Side-chain swaps in a nanobody modelled against a DUF2203 family protein

A tyrosine on a helix of the target, a DUF2203 family protein from Chloroflexota, was the landmark of the site. Around it lay a helical face of mixed aliphatic and acidic residues, bordered by strands and loops.

Target sequence: MMESDQFTLDEANALVPWLAETFRKLELVRQEYVTLQERISDLAKRSGSDDETAQLAASAELLARQIEEAVEDILDRGIIVRDVAIGLVDFPSQREGREVYLCWIGGEERIDFWHETNRGFSHRERL

Starting nanobody (VHH): EVQLVESGGGVVQPGGSLRLSCVASRIDFGARVLAWYRQTPGNQRDWLATISTSGSTYYADSVKGRFTVSRDNAKNTVYLQMNSLRPEDTALYYCRDWIVGYWGQGTLVTVSS

Here is the predicted structure of the unmutated complex.
Amino acid sequence: MMESDQFTLDEANALVPWLAETFRKLELVRQEYVTLQERISDLAKRSGSDDETAQLAASAELLARQIEEAVEDILDRGIIVRDVAIGLVDFPSQREGREVYLCWIGGEERIDFWHETNRGFSHRERL
Amino acid sequence: EVQLVESGGGVVQPGGSLRLSCVASRIDFGARVLAWYRQTPGNQRDWLATISTSGSTYYADSVKGRFTVSRDNAKNTVYLQMNSLRPEDTALYYCRDWIVGYWGQGTLVTVSS
């Protein structure tokens, strides 16, 4: 696909329901992964659980791959993923003839913010 | 509790190379996805590279071809080999557990003549 794909506000907003659902599912997997990693760490400290630890580690790897695949689906659409844990993404866009990012974070019903390409979430401005 | 400790930063001339290391403690390292970020003053932390559990690597366009991420699971370590360094690569470099979200403390890289 073209390397300079950019979104209009309407195009980006059309993807928000899909993004919201994608991050909702991803967060469930991520929480399971976090819990599993904590359990693996606890068992490894106690010793004598090598087979169980190995099986749990294999399960954690499968969860990590699911998360990786979900993020790849987002990246393939030209969306920049800034932070998986909080669902922070940027959409390449144009504003007054220059490149900007439209900014969305998990939980927002629509895209209401933008920022300069060298800025981020904490410097975003309302559209 | 995961702890990530970066090292290998320093001062280097333009065109030079550095190798950063990030050692992770208290984890089954093979099931982790690790990433490198950098931050210049007044800006957000920018993603640079990620290495998956399978060893697949991904790079930001700004560093593709110049930076290489790799991992040594036996040493619980991820590396960032930085070649052809430029003054604009000057930044604080962070390692991150990409899925859980933990950050290291950062290691400073200065590219200056």
């Amino acid at each position: 696909m073209m390397e300079s794909d950019q979104f209009t506000l309407d195009e980006a907003n059309a993807l928000v329901p899909w993004l919201a659902e994608t991050f909702r599912k991803l967060e469930l997997v991520r929480q399971e992964y976090v819990t599993l990693q904590e359990r693996i760490s606890d068992l490894a400290k106690r010793s004598g659980s090598d087979d169980e630890t190995a099986q749990l580690a294999a399960s954690a790897e499968l969860l990590a791959r699911q998360i990786e695949e979900a993020v790849e689906d987002i990246l393939d659409r030209g969306i920049i993923v800034r932070d998986v844990a909080i669902g922070l993404v940027d959409f390449p866009s144009q504003r007054e003839g220059r490149e900007v990012y439209l900014c969305w974070i998990g939980g927002e019903e629509r895209i209401d913010f933008w920022h300069e390409t060298n800025r981020g979430f904490s410097h975003r401005e309302r559209l | 509790e995961v702890q990530l400790v970066e090292s290998g930063g320093g001062v280097v001339q333009p065109g030079g190379s550095l190798r950063l290391s990030c050692v992770a403690s208290r984890i089954d390292f093979g099931a982790r996805v690790l990433a490198w970020y950098r931050q210049t003053p007044g800006n957000q932390r920018d993603w640079l590279a990620t290495i998956s559990t399978s060893g697949s690597t991904y790079y930001a366009d700004s560093v593709k071809g110049r930076f290489t991420v790799s991992r040594d699971n036996a040493k619980n370590t991820v590396y960032l080999q930085m070649n052809s360094l430029r003054p604009e690569d000057t930044a604080l470099y962070y390692c991150r557990d990409w899925i859980v979200g933990y950050w290291g403390q950062g290691t400073l890289v200065t590219v200056s003549s």

Residues are numbered sequentially along each chain, not by an antibody scheme. All structures and effects on binding were computed, so they are plausible estimates rather than measurements. Each trial swapped one or two binder residues in the baseline, the best design up to that point.

Trial 1. S52V, in CDR2, left the predicted hold on the target about as it was. The serine had only grazed target E68, whereas valine rested against it. This small added contact apparently counted for little, and the swap was not kept.

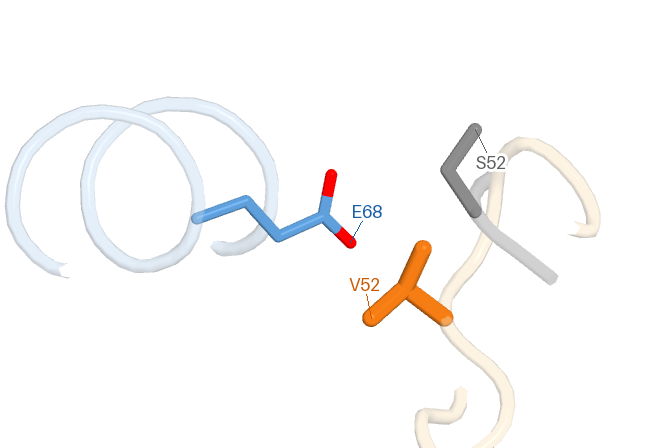
S52V beside target E68, with the old side chain in gray, the new one in orange and target residues in blue. Only one of the repeated predictions is pictured each time, with dashes for its possible hydrogen bonds; some don't hold up in repeat predictions, and the text doesn't count them.

Trial 2. Predicted affinity following R32V, in CDR1, turned out higher. The arginine had lain against target Q37 and hydrogen-bonded to it, while valine merely brushed target Y33. Lost contacts do not explain a gain, although removing a long side chain may have made room for its neighbours, since binder R26 and D28 bonded to target Q37 in the resulting design. This became the baseline.

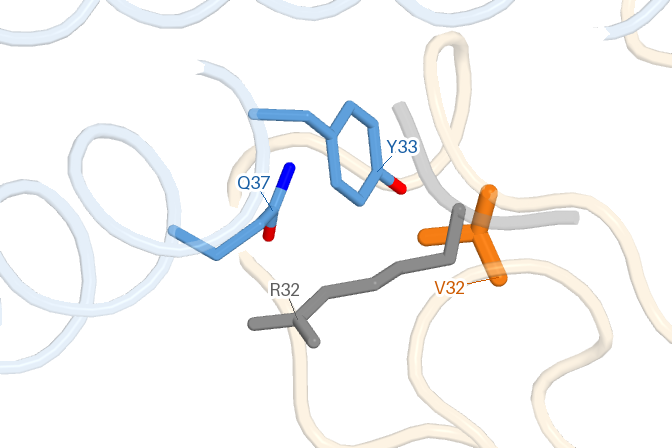
R32V with target Y33 and Q37.

Trial 3. Introduced into the baseline, L34M in CDR1 produced a loss in predicted binding. Neither side chain made lasting contact with the target, but the hydrogen bond from binder Y58 to target E72 disappeared. Any effect was presumably indirect, through the nanobody's own packing. Leucine stayed.

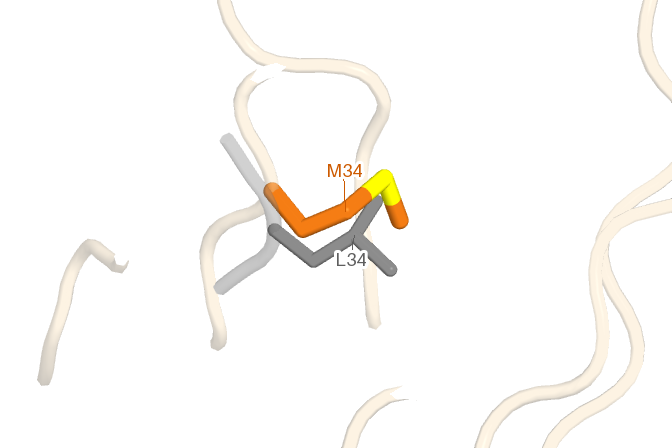
L34M, with no target residue near enough to be drawn.

Trial 4. G30D in CDR1 and Y58L in CDR2 together left the modelled hold looser. Where glycine had scarcely met target E61, aspartate pressed a like charge against it. Binder D28 also came near that glutamate, while gaining a backbone hydrogen bond to target Q37. Leucine lost the tyrosine's bond to target E72 and only skimmed target L75. Either repulsion or the lost bond could have been responsible, and both swaps were discarded.

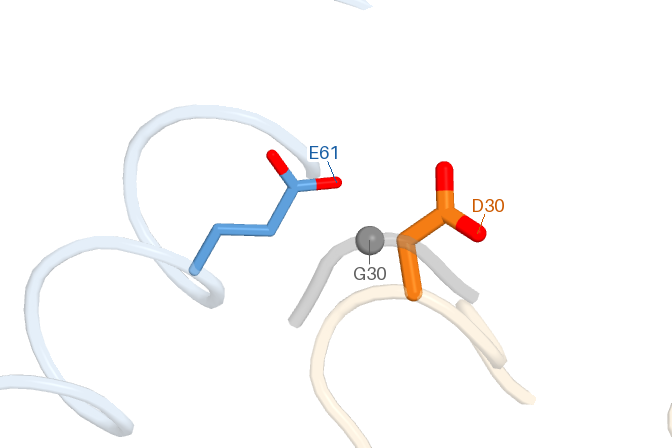
G30D next to target E61.

Trial 5. Computed affinity after D28I, in CDR1, was far lower. The aspartate had hydrogen-bonded to target Q37 and lain against target I40 and A57. Isoleucine touched target Q37 and I40 but could not form that side-chain bond, and binder Y58 settled against target L75. The polar contact may have mattered in this arrangement of the complex. The baseline was retained.

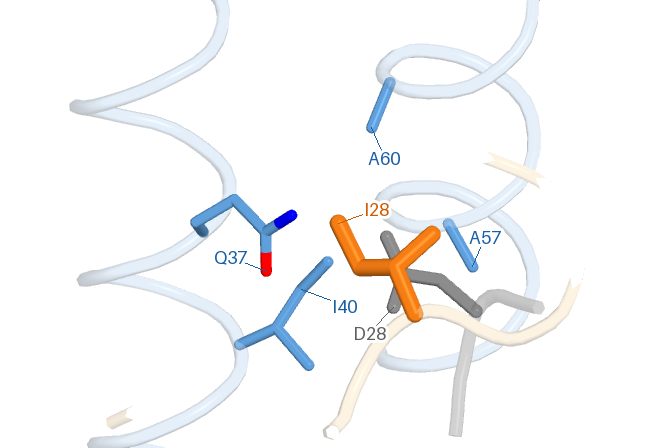
D28I among target Q37, I40, A57 and A60.

Trial 6. I99D, in CDR3, produced a large loss in predicted binding. The isoleucine had nestled among target Y33, A64 and I67, and with aspartate the complex could not be modelled reliably. A carboxylate would probably pay heavily for shedding water in so nonpolar a patch. The swap was rejected.

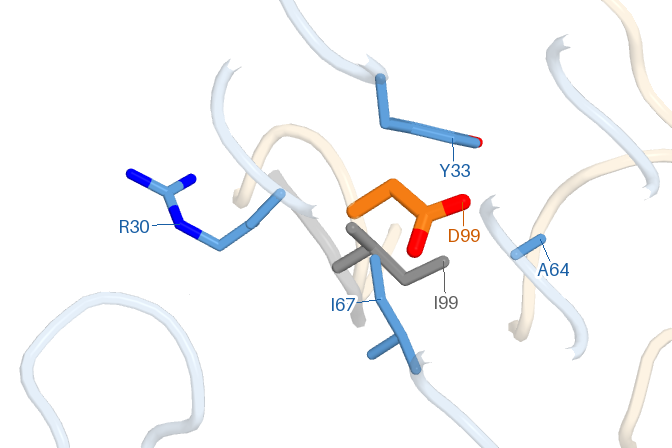
I99D laid onto the earlier design's pose, with target R30, Y33, A64 and I67.

Trial 7. R96G, in CDR3, loosened the predicted hold. The arginine's salt bridge to target D83 was gone, and glycine offered no contact in its place. Hydrogen bonds from binder Q44 to the backbone of target R119 and from binder Y58 to target E72 also vanished, suggesting that the charge pair helped to position the nanobody. Arginine was kept.

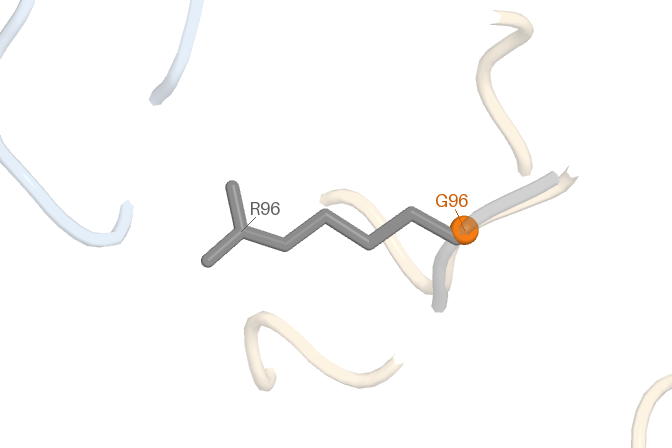
R96G, with the old binder laid onto the new pose and no target residue near enough to be drawn.

Trial 8. Predicted affinity following I99E was far lower. As with aspartate, the contacts with target Y33, A64 and I67 gave way to an uncertain placement of the binder. The longer side chain brought no rescue, which pointed to charge, rather than reach, as the likely problem. Isoleucine remained.

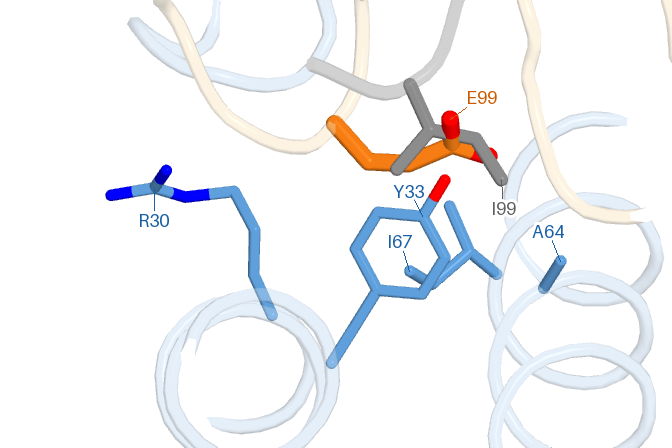
I99E with target R30, Y33, A64 and I67.

Trial 9. Introduced together into CDR1, R26K and V32E produced a large loss in modelled binding. Lysine preserved the arginine's contact and hydrogen bond with target Q37, and glutamate, like valine, only brushed target Y33. The nanobody moved, bringing its Q44, S52 and Y58 against target S122, E68 and L75, respectively, and breaking the bond from its Q44 to target R119. These contacts did not account for so large a drop, though extra negative charge near an acidic face may have contributed. Neither swap was kept.

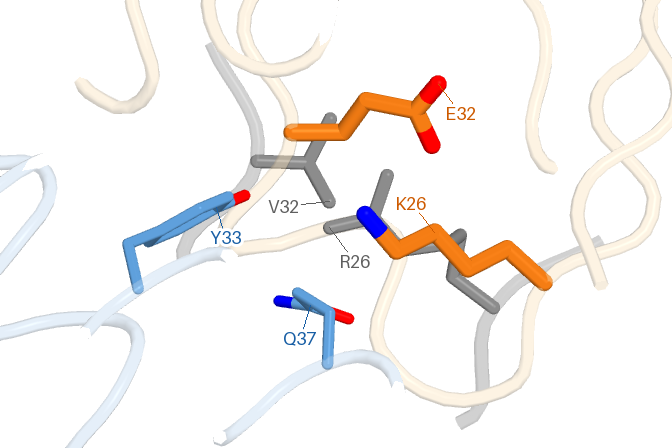
R26K and V32E with target Y33 and Q37.

Trial 10. D28I with V33I, both in CDR1, left the predicted hold looser. Binder I28 kept contact with target I40 and A57 without the bond to target Q37, and binder I33 lay against target E68 as valine had. The nanobody repositioned, so that its W47, S52 and Y58 met target R82, E68 and L75, respectively. However, binder W98 left target V71 and binder Q44 lost its bond to target R119. The new contacts seemingly fell short of repaying the losses, and the baseline stood.

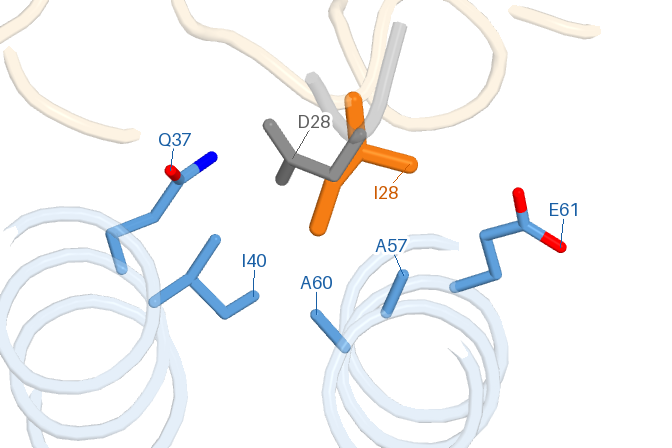
D28I with target Q37, I40, A57, A60 and E61.

Trial 11. Computed affinity following D28I with S52F turned out higher. Binder I28 again lay against target I40 and A57 without the bond to target Q37. Phenylalanine spread across target E68, V71 and E72, where serine had hardly reached the first of these. As the nanobody resettled, its framework Y37 and Q44 bonded to the backbone of target R82 and S122, respectively, while bonds to target R119 and E72 were lost. Since D28I alone had been unfavorable, the ring plausibly drove the gain, but S52F was never tested alone. Both swaps entered the baseline.

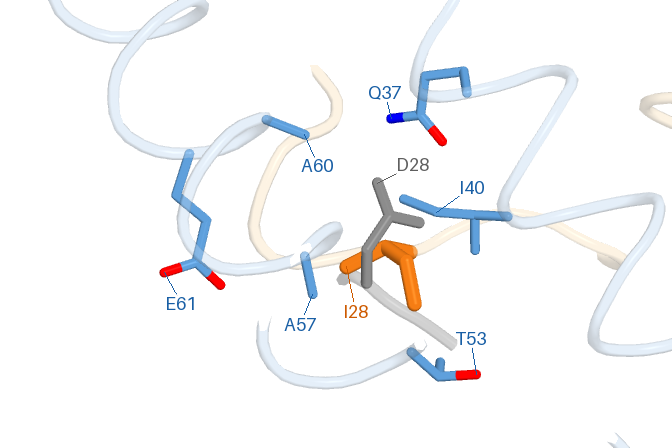
D28I with target Q37, I40, T53, A57, A60 and E61.

Trial 12. F52D produced a large loss in predicted binding. The ring had covered target V71 and the adjoining E68 and E72, whereas the aspartate variant had no dependable placement. The swap probably both removed nonpolar surface and set a negative charge between the glutamates. Phenylalanine was retained.

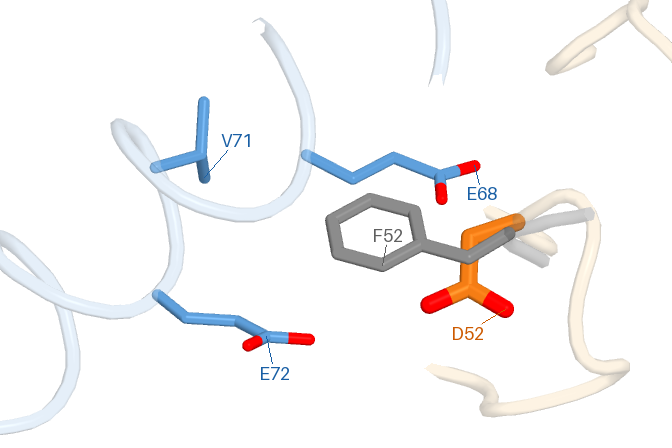
F52D facing target E68, V71 and E72.

Trial 13. R96N with I99L, both in CDR3, left the modelled hold looser. Asparagine gave up the salt bridge to target D83. Leucine kept the backbone hydrogen bond to target R30 and the contacts with target Y33, A64 and I67, but no longer leaned on that arginine. Binder Q44 also lost its bond to target S122, and binder V100 its contact with target V34. The missing salt bridge fitted the result of R96G, although a cost from leucine could not be excluded. The pair was dropped.

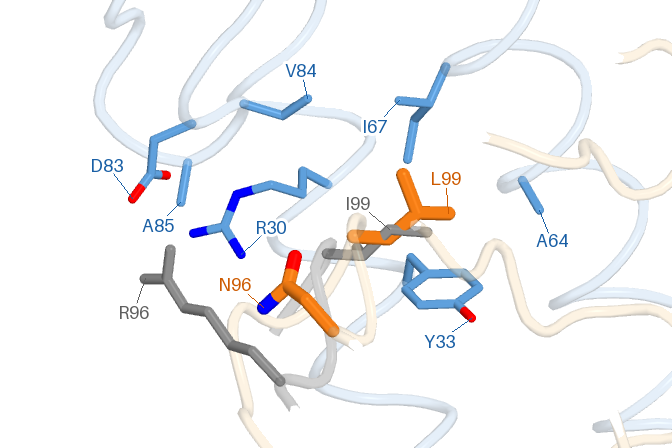
R96N and I99L with target R30, Y33, A64, I67, D83, V84 and A85.

Trial 14. Predicted affinity after V100S, in CDR3, was higher. Valine had rested on target Y33 and V34, with a backbone bond to target R30, and serine touched these only lightly. The new contacts arose in CDR1: binder R26 met target S41, binder I27 met target Q37, and the backbone of binder I28 bonded to that glutamine. The smaller side chain may have let the neighbouring loop settle closer. This design became the baseline.

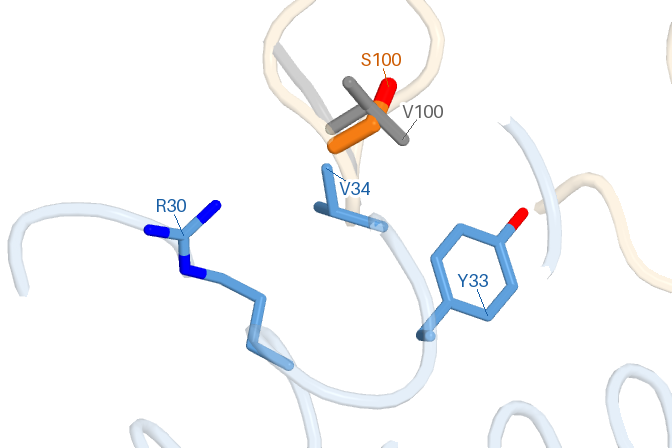
V100S with target R30, Y33 and V34.

Trial 15. I27N, in CDR1, produced essentially no net change in predicted binding. The side chain exchanged target Q37 for target T53. Binder R26 left target S41, and binder I28 lost both its bond to target Q37 and its contact with target A57. New hydrogen bonds from binder D97 to target Q37 and from the backbone of binder S100 to target R30 apparently compensated. The swap was not adopted.

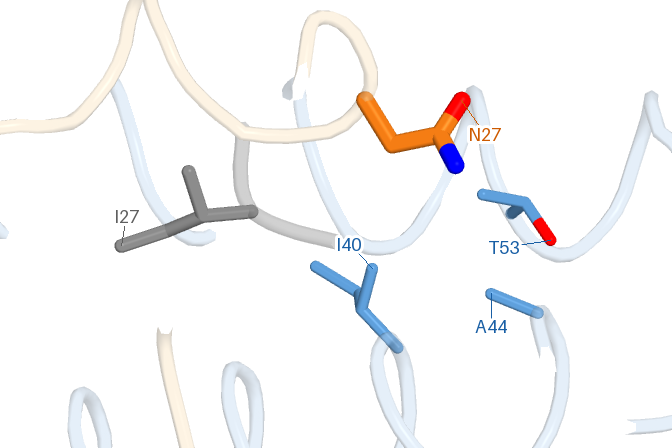
I27N, with the old binder laid onto the new pose, near target I40, A44 and T53.

Trial 16. Y102L, in CDR3, left the predicted hold about as it was. Leucine lost the tyrosine's hydrogen bond to target E38 and found no stable partner, while binder Q44 gained a bond to target S122. The tyrosine's bond thus seemed dispensable or readily offset. The baseline was unchanged.

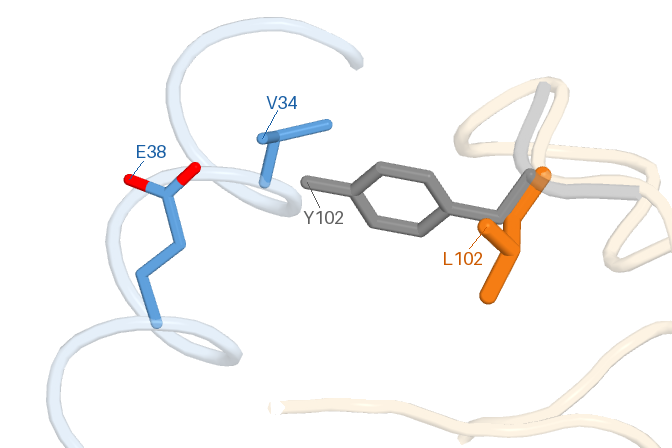
Y102L near target V34 and E38.

Trial 17. Modelled affinity following V33S, in CDR1, turned out lower. Serine replaced the valine's packing against target E68 with a hydrogen bond to it. Binder S100 gained a backbone bond to target R30, but binder I99 no longer rested on that residue. A bond competing with water was perhaps worth less than covering the glutamate's aliphatic stem. Valine stayed.

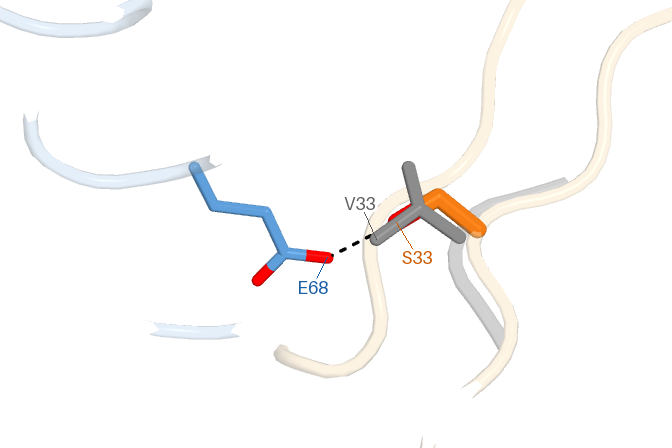
V33S beside target E68.

Trial 18. Introduced together, A31L in CDR1 and S100R in CDR3 produced a large loss in predicted binding. Alanine had fitted against target A60 and E61, with its backbone bonded to target Y33, whereas leucine only skimmed target Y33 and E61. Arginine lay against target Y33, which serine had hardly reached. Binder E1 and R26 lost hold of target S41, and binder I27 of target Q37. Added bulk may have pushed the loops away, but the swaps could not be judged separately. Both were discarded.

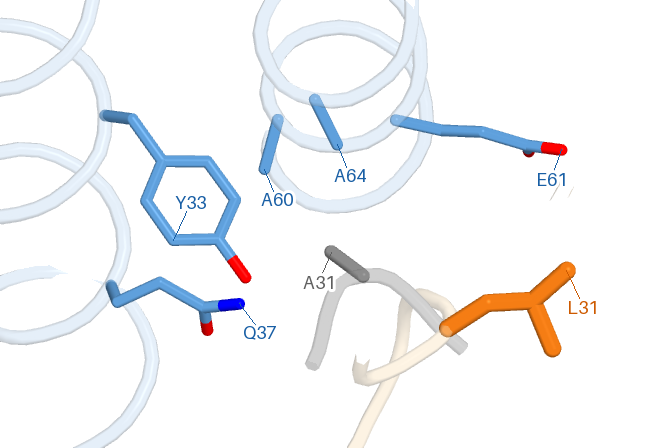
A31L with target Y33, Q37, A60, E61 and A64.

The best design overall came from trial 14. It carried D28I, R32V, S52F and V100S, had a confidently modelled interface, and was predicted to bind far better than the starting nanobody.

Final sequence: EVQLVESGGGVVQPGGSLRLSCVASRIIFGAVVLAWYRQTPGNQRDWLATIFTSGSTYYADSVKGRFTVSRDNAKNTVYLQMNSLRPEDTALYYCRDWISGYWGQGTLVTVSS

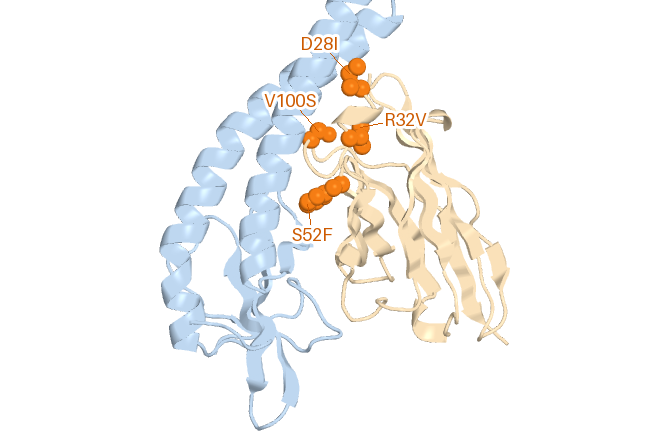
The final complex, with the target in pale blue, the binder in pale orange and the side chains that differ from the start as orange spheres.

The predictions favored an interface carried by isoleucine at binder position 99, against target Y33, A64 and I67, and arginine at 96, paired with target D83. They also favored phenylalanine at 52 over target E68, V71 and E72, gained together with isoleucine at 28, which was unfavorable in the trials without it. Binder W98 covered target V71, V81, R82 and V84 but was never varied. Around this core, the models preferred valine to arginine at 32, valine to serine at 33, serine to valine at 100, and leucine to methionine at 34. Positions 27 and 102 tolerated the swaps tried.

The clearest things to avoid, by prediction, were acidic side chains at binder positions 52 and 99 and loss of the arginine at 96. Paired swaps argued more tentatively against negative charge at 30 or 32 and added bulk at 31 or 100.